Designing a nanobody against Cas2

The starting design is a 122-residue nanobody that lays its CDR2 and CDR3 loops against a largely helical, acidic face of the CRISPR-associated endoribonuclease Cas2 from Alphaproteobacteria. Every structure and binding verdict here comes from computation, not experiment.

Target sequence: MAYFVVSYDLQDEKDYPELWEEMDRLKAVKCLLSMYLVELNSTAKDVREHLSSYIDQDDRLMVIEFSKKPSYQKALAGTNNWVNPRFN

Starting binder: QVQLQESGGGLVQAGGSLRLSCAASGSTGDFLAMGWYRQAPGKEREFVATIRSKRSTKYADSVKGRFTISRDNAKNTVYLQMNSLKPEDTAVYYCAVWARDFGDSGISKIYWGQGTQVTVSS

The predicted pose of the binder on its target:
Amino acid sequence: MAYFVVSYDLQDEKDYPELWEEMDRLKAVKCLLSMYLVELNSTAKDVREHLSSYIDQDDRLMVIEFSKKPSYQKALAGTNNWVNPRFN
Amino acid sequence: QVQLQESGGGLVQAGGSLRLSCAASGSTGDFLAMGWYRQAPGKEREFVATIRSKRSTKYADSVKGRFTISRDNAKNTVYLQMNSLKPEDTAVYYCAVWARDFGDSGISKIYWGQGTQVTVSS
Repeated sequence: MAYFVVSYDLQDEKDYPELWEEMDRLKAVKCLLSMYLVELNSTAKDVREHLSSYIDQDDRLMVIEFSKKPSYQKALAGTNNWVNPRFN
Repeated sequence: QVQLQESGGGLVQAGGSLRLSCAASGSTGDFLAMGWYRQAPGKEREFVATIRSKRSTKYADSVKGRFTISRDNAKNTVYLQMNSLKPEDTAVYYCAVWARDFGDSGISKIYWGQGTQVTVSS
């Protein structure tokens, strides 16, 4: 199992309901307005390619694998509940 | 492993039409999305179109209104109807499929076909 940061720039005027459903299915947490944390048995390349099917060609997407406890300030609700069990 | 077989490429005059097909086999998992990419000589591979299992479609701006993607879920086959072809559409067209691996519970992987040549003469 590995941890990933998923960060994106999406078109404001577009709707991405299938992307949000997939993030929920993967049990990802939205930690900032354009950032999710997720735990998957995968690679950053495979995670990016998987999510690419849920966004448009002109959308921006970055996936970063991490192994150290993230440091954050005023992250969105649910972030502590995701982070604390994984790094205690 | 997923196996992909493209067909339907060839030589066509500008303004003409072609229909590409790509049959997917070798996986017992779901094919979540299927699509087409293309690569012209000396250029990077570029997106053309995708279709998801619920038939939601996306197109590159350069092909909107001329190309139509469709799928037959019973045959695990994706099609690309290419109309009003232009010389700038000349490329090797690659089928792409997002399929869930056996034993993985998380995400799909992307698989690529061998490519089929499309040549549009003026």

Numbering runs sequentially along each chain, not by an antibody scheme. In CDR2, binder R52 and K58 form salt bridges with target E18 and D56. In CDR3, binder I107 nestles among target L26, L40, D46, V47 and H50, while framework F47 rests on target Q57.

Each candidate is compared with the baseline, the best design so far. Edited residues always belong to the binder, and the partners they touch belong to Cas2.

What happens with W98→K, R100→W and I110→M? In CDR3, W98 hydrogen-bonds to the E49 backbone and touches S53, R100 sits near the like-charged R25, and I110 leans on E49.

Result: Predicted binding is greatly reduced, and no reliable pose emerges. Losing the W98 ring may cost more than removing a repulsion gains, but the edits cannot be separated.

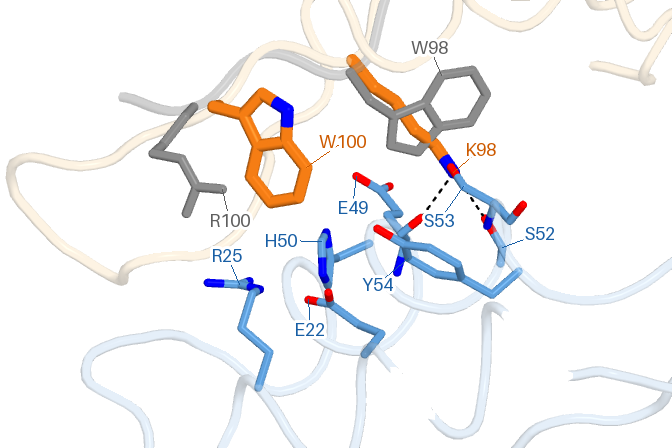
W98→K and R100→W near target R25, E49 and S53, with old side chains gray, new ones orange and target residues blue. These views use one predicted model apiece and draw its polar contacts as dashes; the description keeps to bonds found in a majority of the models.

How do T57→A, G106→P and I110→L fare? T57 in CDR2 has no lasting partner, the G106 backbone hydrogen-bonds to R25, and I110 touches E49.

Result: The candidate ranks higher and becomes the baseline. P106 keeps the backbone bond and adds packing against L40, which binder I107 gives up. L110 still meets E49, A57 stays free, and binder R55 gains a salt bridge to target E18. Proline may also stiffen the loop, though no edit is isolated.

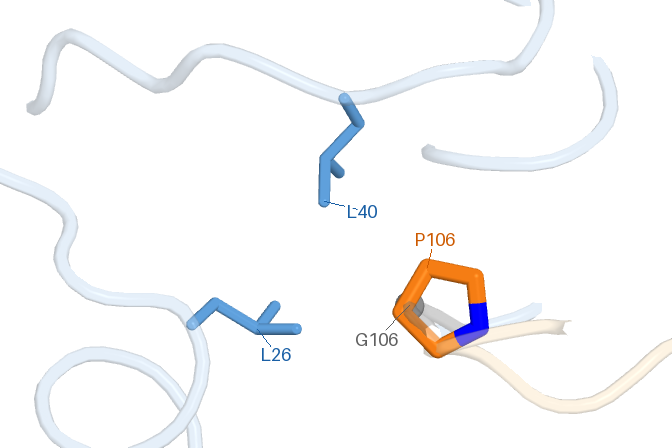
G106→P beside target L26 and L40.

What about R52→Y, K58→I and P106→W? R52 pairs with E18, hydrogen-bonds to S53 and touches Y54; K58 pairs with D56; P106 meets R25 and L40.

Result: It ranks far lower, without a dependable pose. Removing two salt bridges to an acidic surface is a plausible cause, as is the bulk of tryptophan.

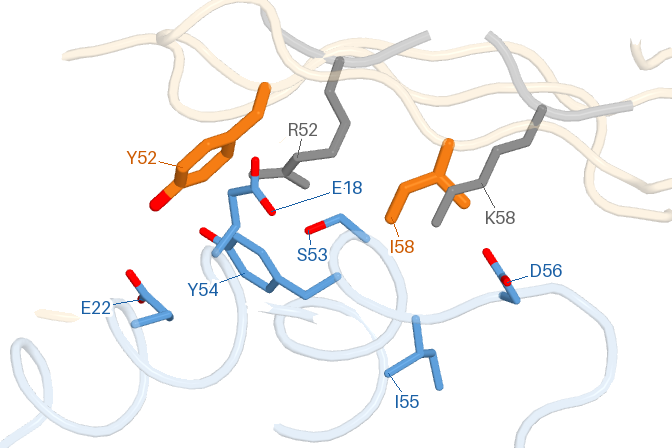
R52→Y and K58→I near target E18, S53, Y54 and D56.

What follows from P106→S, I107→L and S108→I? P106 contacts R25 and L40, I107 sits against L26, D46, V47 and H50, and S108 hydrogen-bonds to H50 through backbone and side chain.

Result: Predicted binding is sharply reduced, and the binder cannot be placed with confidence. Losing proline's rigidity and serine's hydroxyl together may unsettle this stretch of CDR3.

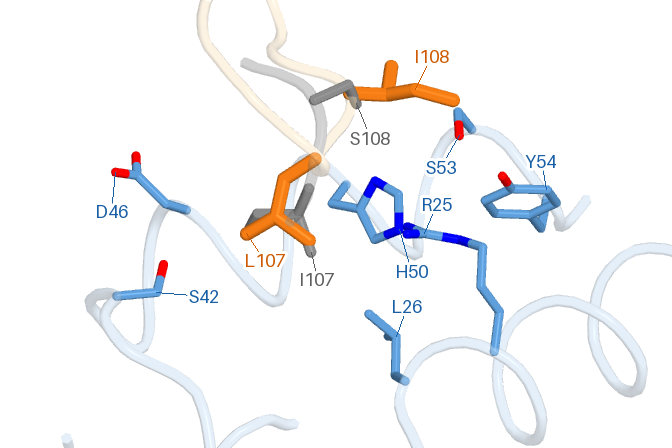
I107→L and S108→I near target L26, D46 and H50.

How do R52→I, P106→V and L110→F compare? R52 engages E18, S53 and Y54, P106 lies by R25 and L40, and L110 touches E49.

Result: This candidate ranks far lower and yields no trustworthy pose. Isoleucine can supply neither arginine's charge nor its side-chain hydrogen bonds, though the other edits may share the blame.

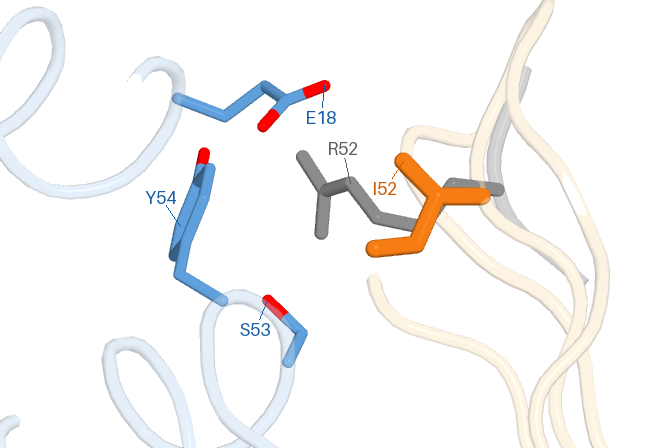
R52→I near target E18, S53 and Y54.

What do Y59→W, I107→V and S108→R do? Y59 in CDR2 has no regular partner, I107 touches L26, D46, V47 and H50, and S108 bonds to H50.

Result: Predicted binding is reduced. W59 makes no lasting contact, and the shorter V107 reaches only D46 and H50. R108 keeps the backbone bond to H50 but brings positive charge near R25. Thinner packing and repulsion probably both contribute.

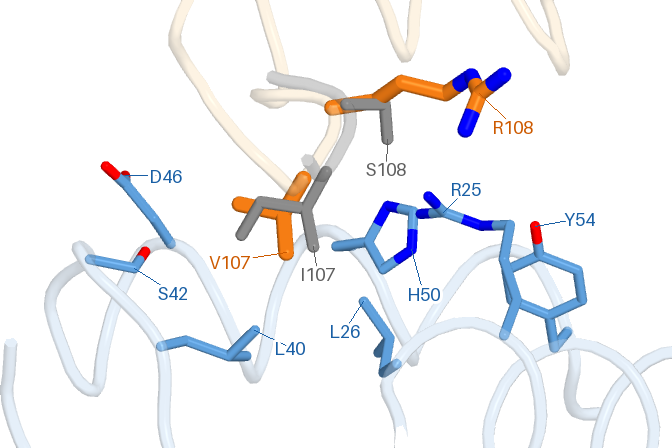
I107→V and S108→R among target R25, L26, D46 and H50.

What comes of A33→K, K58→D and I107→L? A33 in CDR1 only grazes S53, K58 pairs with D56, and I107 rests on L26, D46, V47 and H50.

Result: Predicted binding is improved, and all three edits carry forward. The pose shifts. K33 hydrogen-bonds to the backbones of S52 and I55, binder L32 settles against target S53 and Y54, and L107 retains V47 and H50. Binder D58 bonds to the Q57 backbone but faces like charges at target D56 and D58. Lysine's reach to backbone oxygens may outweigh that repulsion.

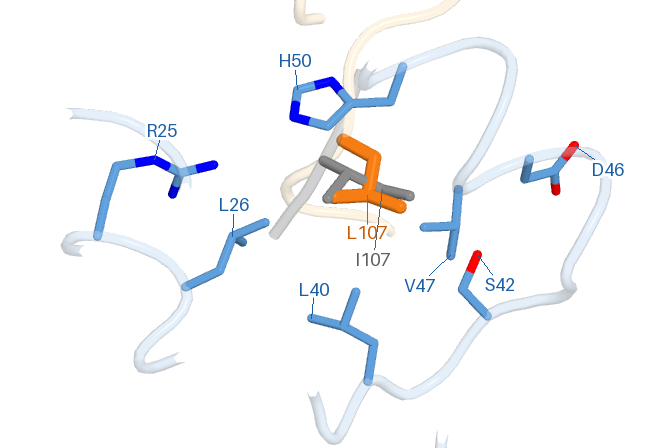
I107→L near target L26, D46, V47 and H50.

What is the effect of D58→F and L107→H? Binder D58 bonds to the Q57 backbone beside the acidic D56 and D58 of Cas2, while L107 touches V47 and H50.

Result: The pair ranks higher and sets the new baseline. F58 lies across target D56, Q57 and D58, while H107 hydrogen-bonds to S42 and touches D46. Binder Y37 gains a bond to target Q57, and the backbones of binder D104 and S105 gain bonds to target R25. A neutral ring plausibly removes repulsion while adding surface, and histidine suits its polar neighbours; the credit cannot be divided.

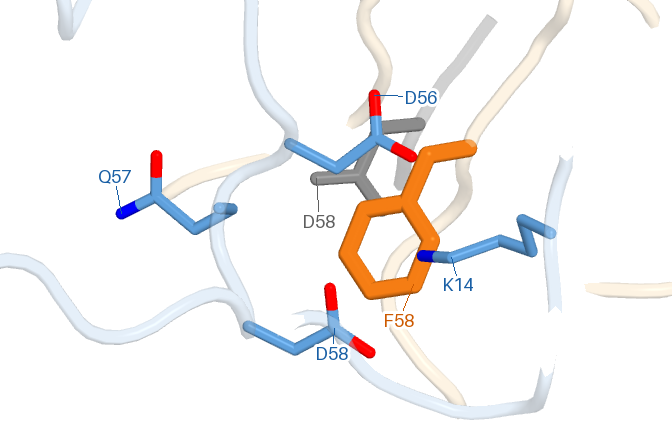
D58→F beside target K14, D56, Q57 and D58.

Where do R52→E, S56→Y and R100→H lead? R52 now pairs with E18 and D56, bonds to the D15 backbone and touches Y16 and I55. S56 in CDR2 lacks a stable partner. R100, still near R25, pairs with E22 and bonds to Y54.

Result: Predicted binding is heavily reduced, with no convincing pose. Glutamate between two target acids would be expected to repel, and histidine probably replaces the E22 salt bridge poorly.

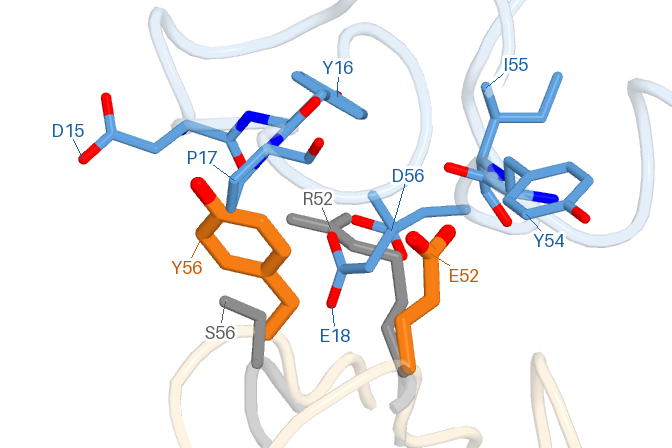
R52→E and S56→Y, overlaid on the baseline pose, near target D15, E18 and D56.

How do R52→H and S105→R perform? R52 bridges E18 and D56, and the S105 backbone bonds to R25.

Result: The candidate ranks far lower. H52 bonds to the S53 backbone and touches Y54 and I55, but forms neither salt bridge. R105 turns toward N41 and S42 and pairs with D46, while binder H107 loses its S42 bond. The new ion pair apparently cannot cover these losses.

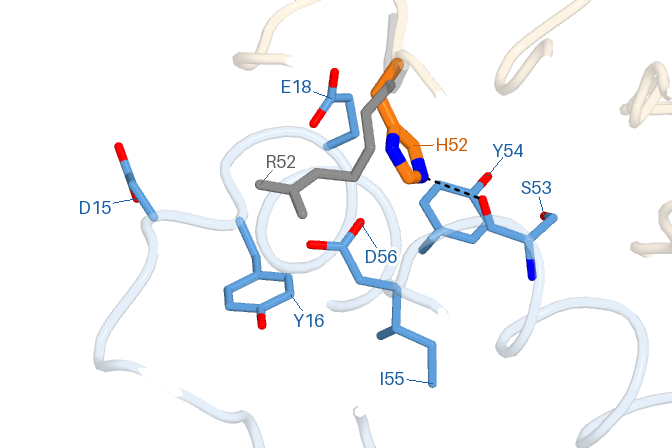
R52→H among target E18, S53, Y54, I55 and D56.

What happens with K54→S, F58→D and S105→D? K54 in CDR2 touches P17, bonds to E18 through its backbone and pairs with E21. F58 covers target D56 through D58, and S105 bonds to R25.

Result: Predicted binding is much reduced. S54 bonds to E18 but loses the E21 salt bridge, binder D58 again faces acids, and D105 hardly reaches R25. Making the binder more negative probably suits this surface badly.

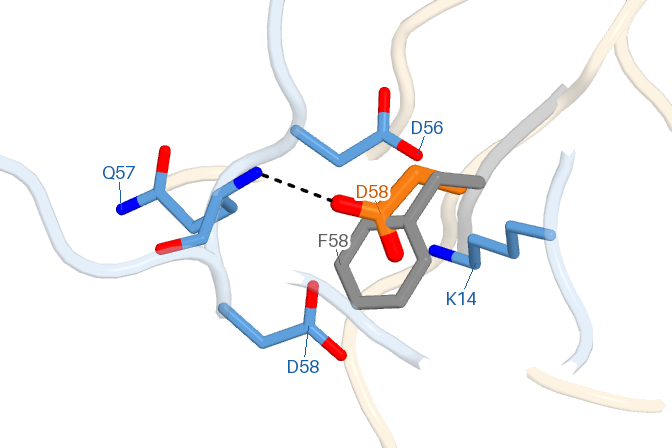
F58→D beside target D56, Q57 and D58.

What about K54→S with F58→E and H107→L? K54 contacts P17, E18 and E21, F58 spans target D56 through D58, and H107 meets S42 and D46.

Result: It ranks far below the baseline. S54 merely brushes E18, and E58 makes backbone hydrogen bonds but sits beside two target acids. L107 packs against L26, L40, V47 and H50, yet that hydrophobic contact seemingly cannot offset the poorer charge match.

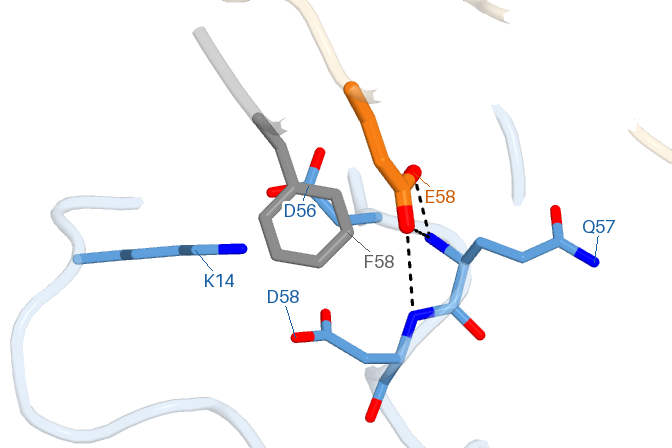
F58→E beside target D56, Q57 and D58.

How do K33→P and D104→E fare? K33 bonds to the S52 and I55 backbones and touches S53; the D104 backbone bonds to R25.

Result: Predicted binding is greatly reduced, and no reliable pose is found. Proline cannot donate lysine's hydrogen bonds and may distort CDR1, making it the likelier culprit.

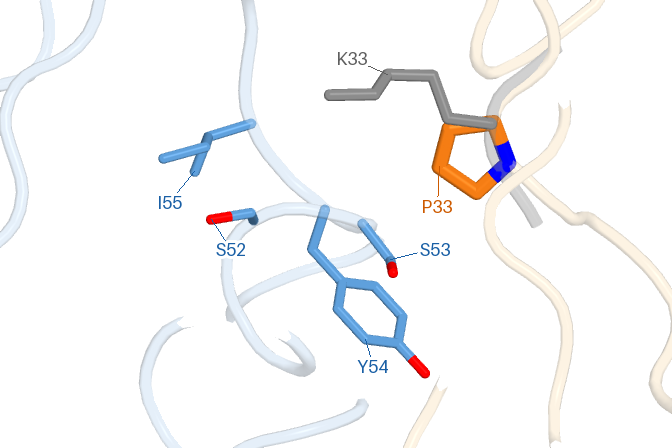
K33→P, overlaid on the baseline pose, near target S52, S53 and I55.

What do S56→L and S105→L bring? S56 has no consistent contact, and the S105 backbone bonds to R25.

Result: The candidate ranks lower. L56 touches D15 and P17, and L105 touches N41, but the bonds from binder 105 to R25 and from binder H107 to S42 disappear. All three replacements of S105 coincide with losing that S42 bond, suggesting a small residue helps position the loop.

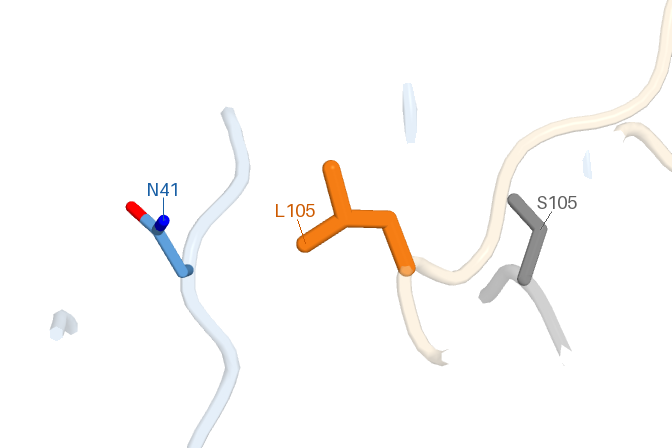
S105→L beside target N41.

What follows from F58→K, D104→N and H107→L? F58 lies on target D56 through D58, D104 bonds to R25, and H107 contacts S42 and D46.

Result: Predicted binding is strongly reduced. K58 touches only D56, without a salt bridge, N104 has no lasting partner, and L107 returns to V47 and H50. Binder R52 swaps its E18 pairing for D15. Positive charge at 58 appears insufficient to make up for the lost packing and hydrogen bonds.

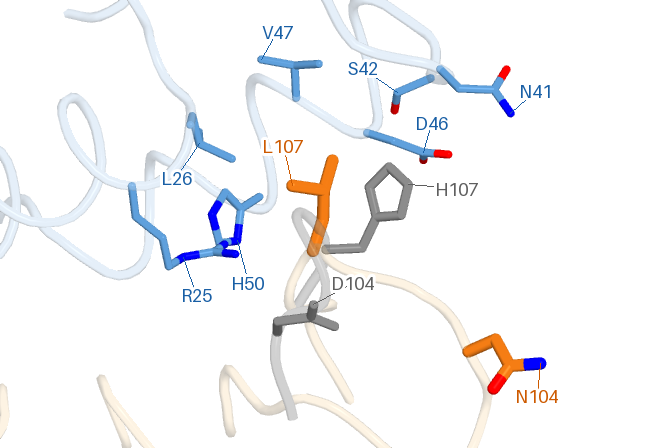
H107→L and D104→N near target R25, S42, D46, V47 and H50.

How do L32→F and S108→A compare? L32 in CDR1 rests on S53 and Y54, while S108 hydrogen-bonds to H50 and S53.

Result: This pair ranks far lower. F32 touches only Y54, A108 keeps only its backbone bond to H50, and binder D104 and S105 both release target R25. The serine hydroxyl may steady the whole loop, although the larger ring could also disturb the fit.

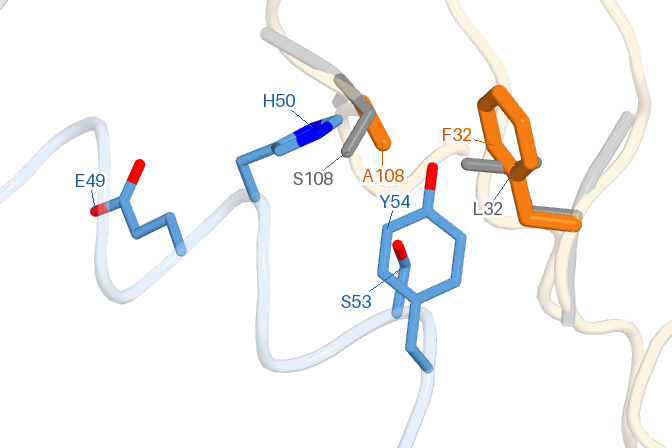
S108→A and L32→F near target H50, S53 and Y54.

What comes of K33→S and R100→L? K33 bonds to the S52 and I55 backbones, while R100, close to R25, pairs with E22 and bonds to Y54.

Result: Predicted binding is severely reduced, leaving no dependable pose. Serine is probably too short to replace lysine, and leucine offers neither charge nor side-chain hydrogen bonds.

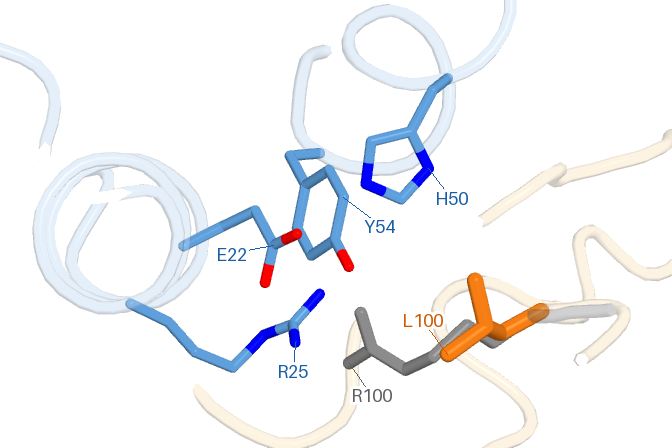
R100→L, overlaid on the baseline pose, near target E22, R25 and Y54.

The best design overall is the baseline set by D58→F and L107→H. It ranks far higher than the start, has a confidently predicted interface, and carries A33→K, T57→A, K58→F, G106→P, I107→H and I110→L.

Final binder: QVQLQESGGGLVQAGGSLRLSCAASGSTGDFLKMGWYRQAPGKEREFVATIRSKRSAFYADSVKGRFTISRDNAKNTVYLQMNSLKPEDTAVYYCAVWARDFGDSPHSKLYWGQGTQVTVSS

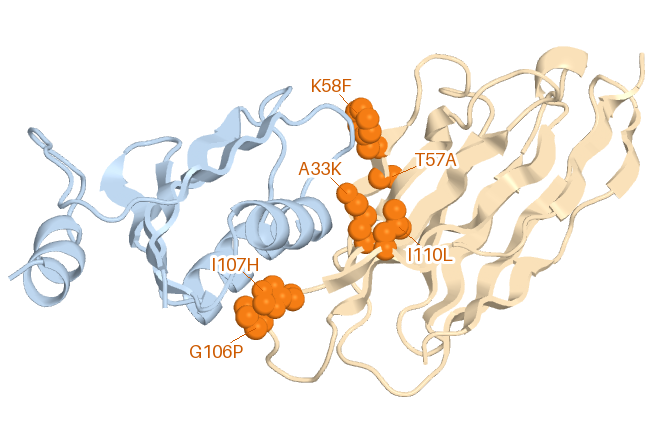
The final complex, with target pale blue, binder pale orange and side chains that differ from the start as orange spheres.

Because edits came in groups, the preferences at single positions remain inferences. The predictions favor long, positive binder side chains: R52 for target E18 and D56, K54 for E21, R100 for E22, and K33 for the S52 and I55 backbones. They favor a neutral aromatic ring at binder 58, over target D56 through D58, and leucine at binder 32, against target S53 and Y54.

In CDR3, they favor keeping D104 and a small S105, whose backbones hold target R25, followed by P106, then H107 for target S42 and S108's hydroxyl for target H50 and S53. They disfavor stripping the positive residues, enlarging binder 105 or 108, and putting an acid at 52 or in place of F58. Above all, they disfavor trading salt bridges and hydrogen bonds for hydrophobic bulk on this polar face.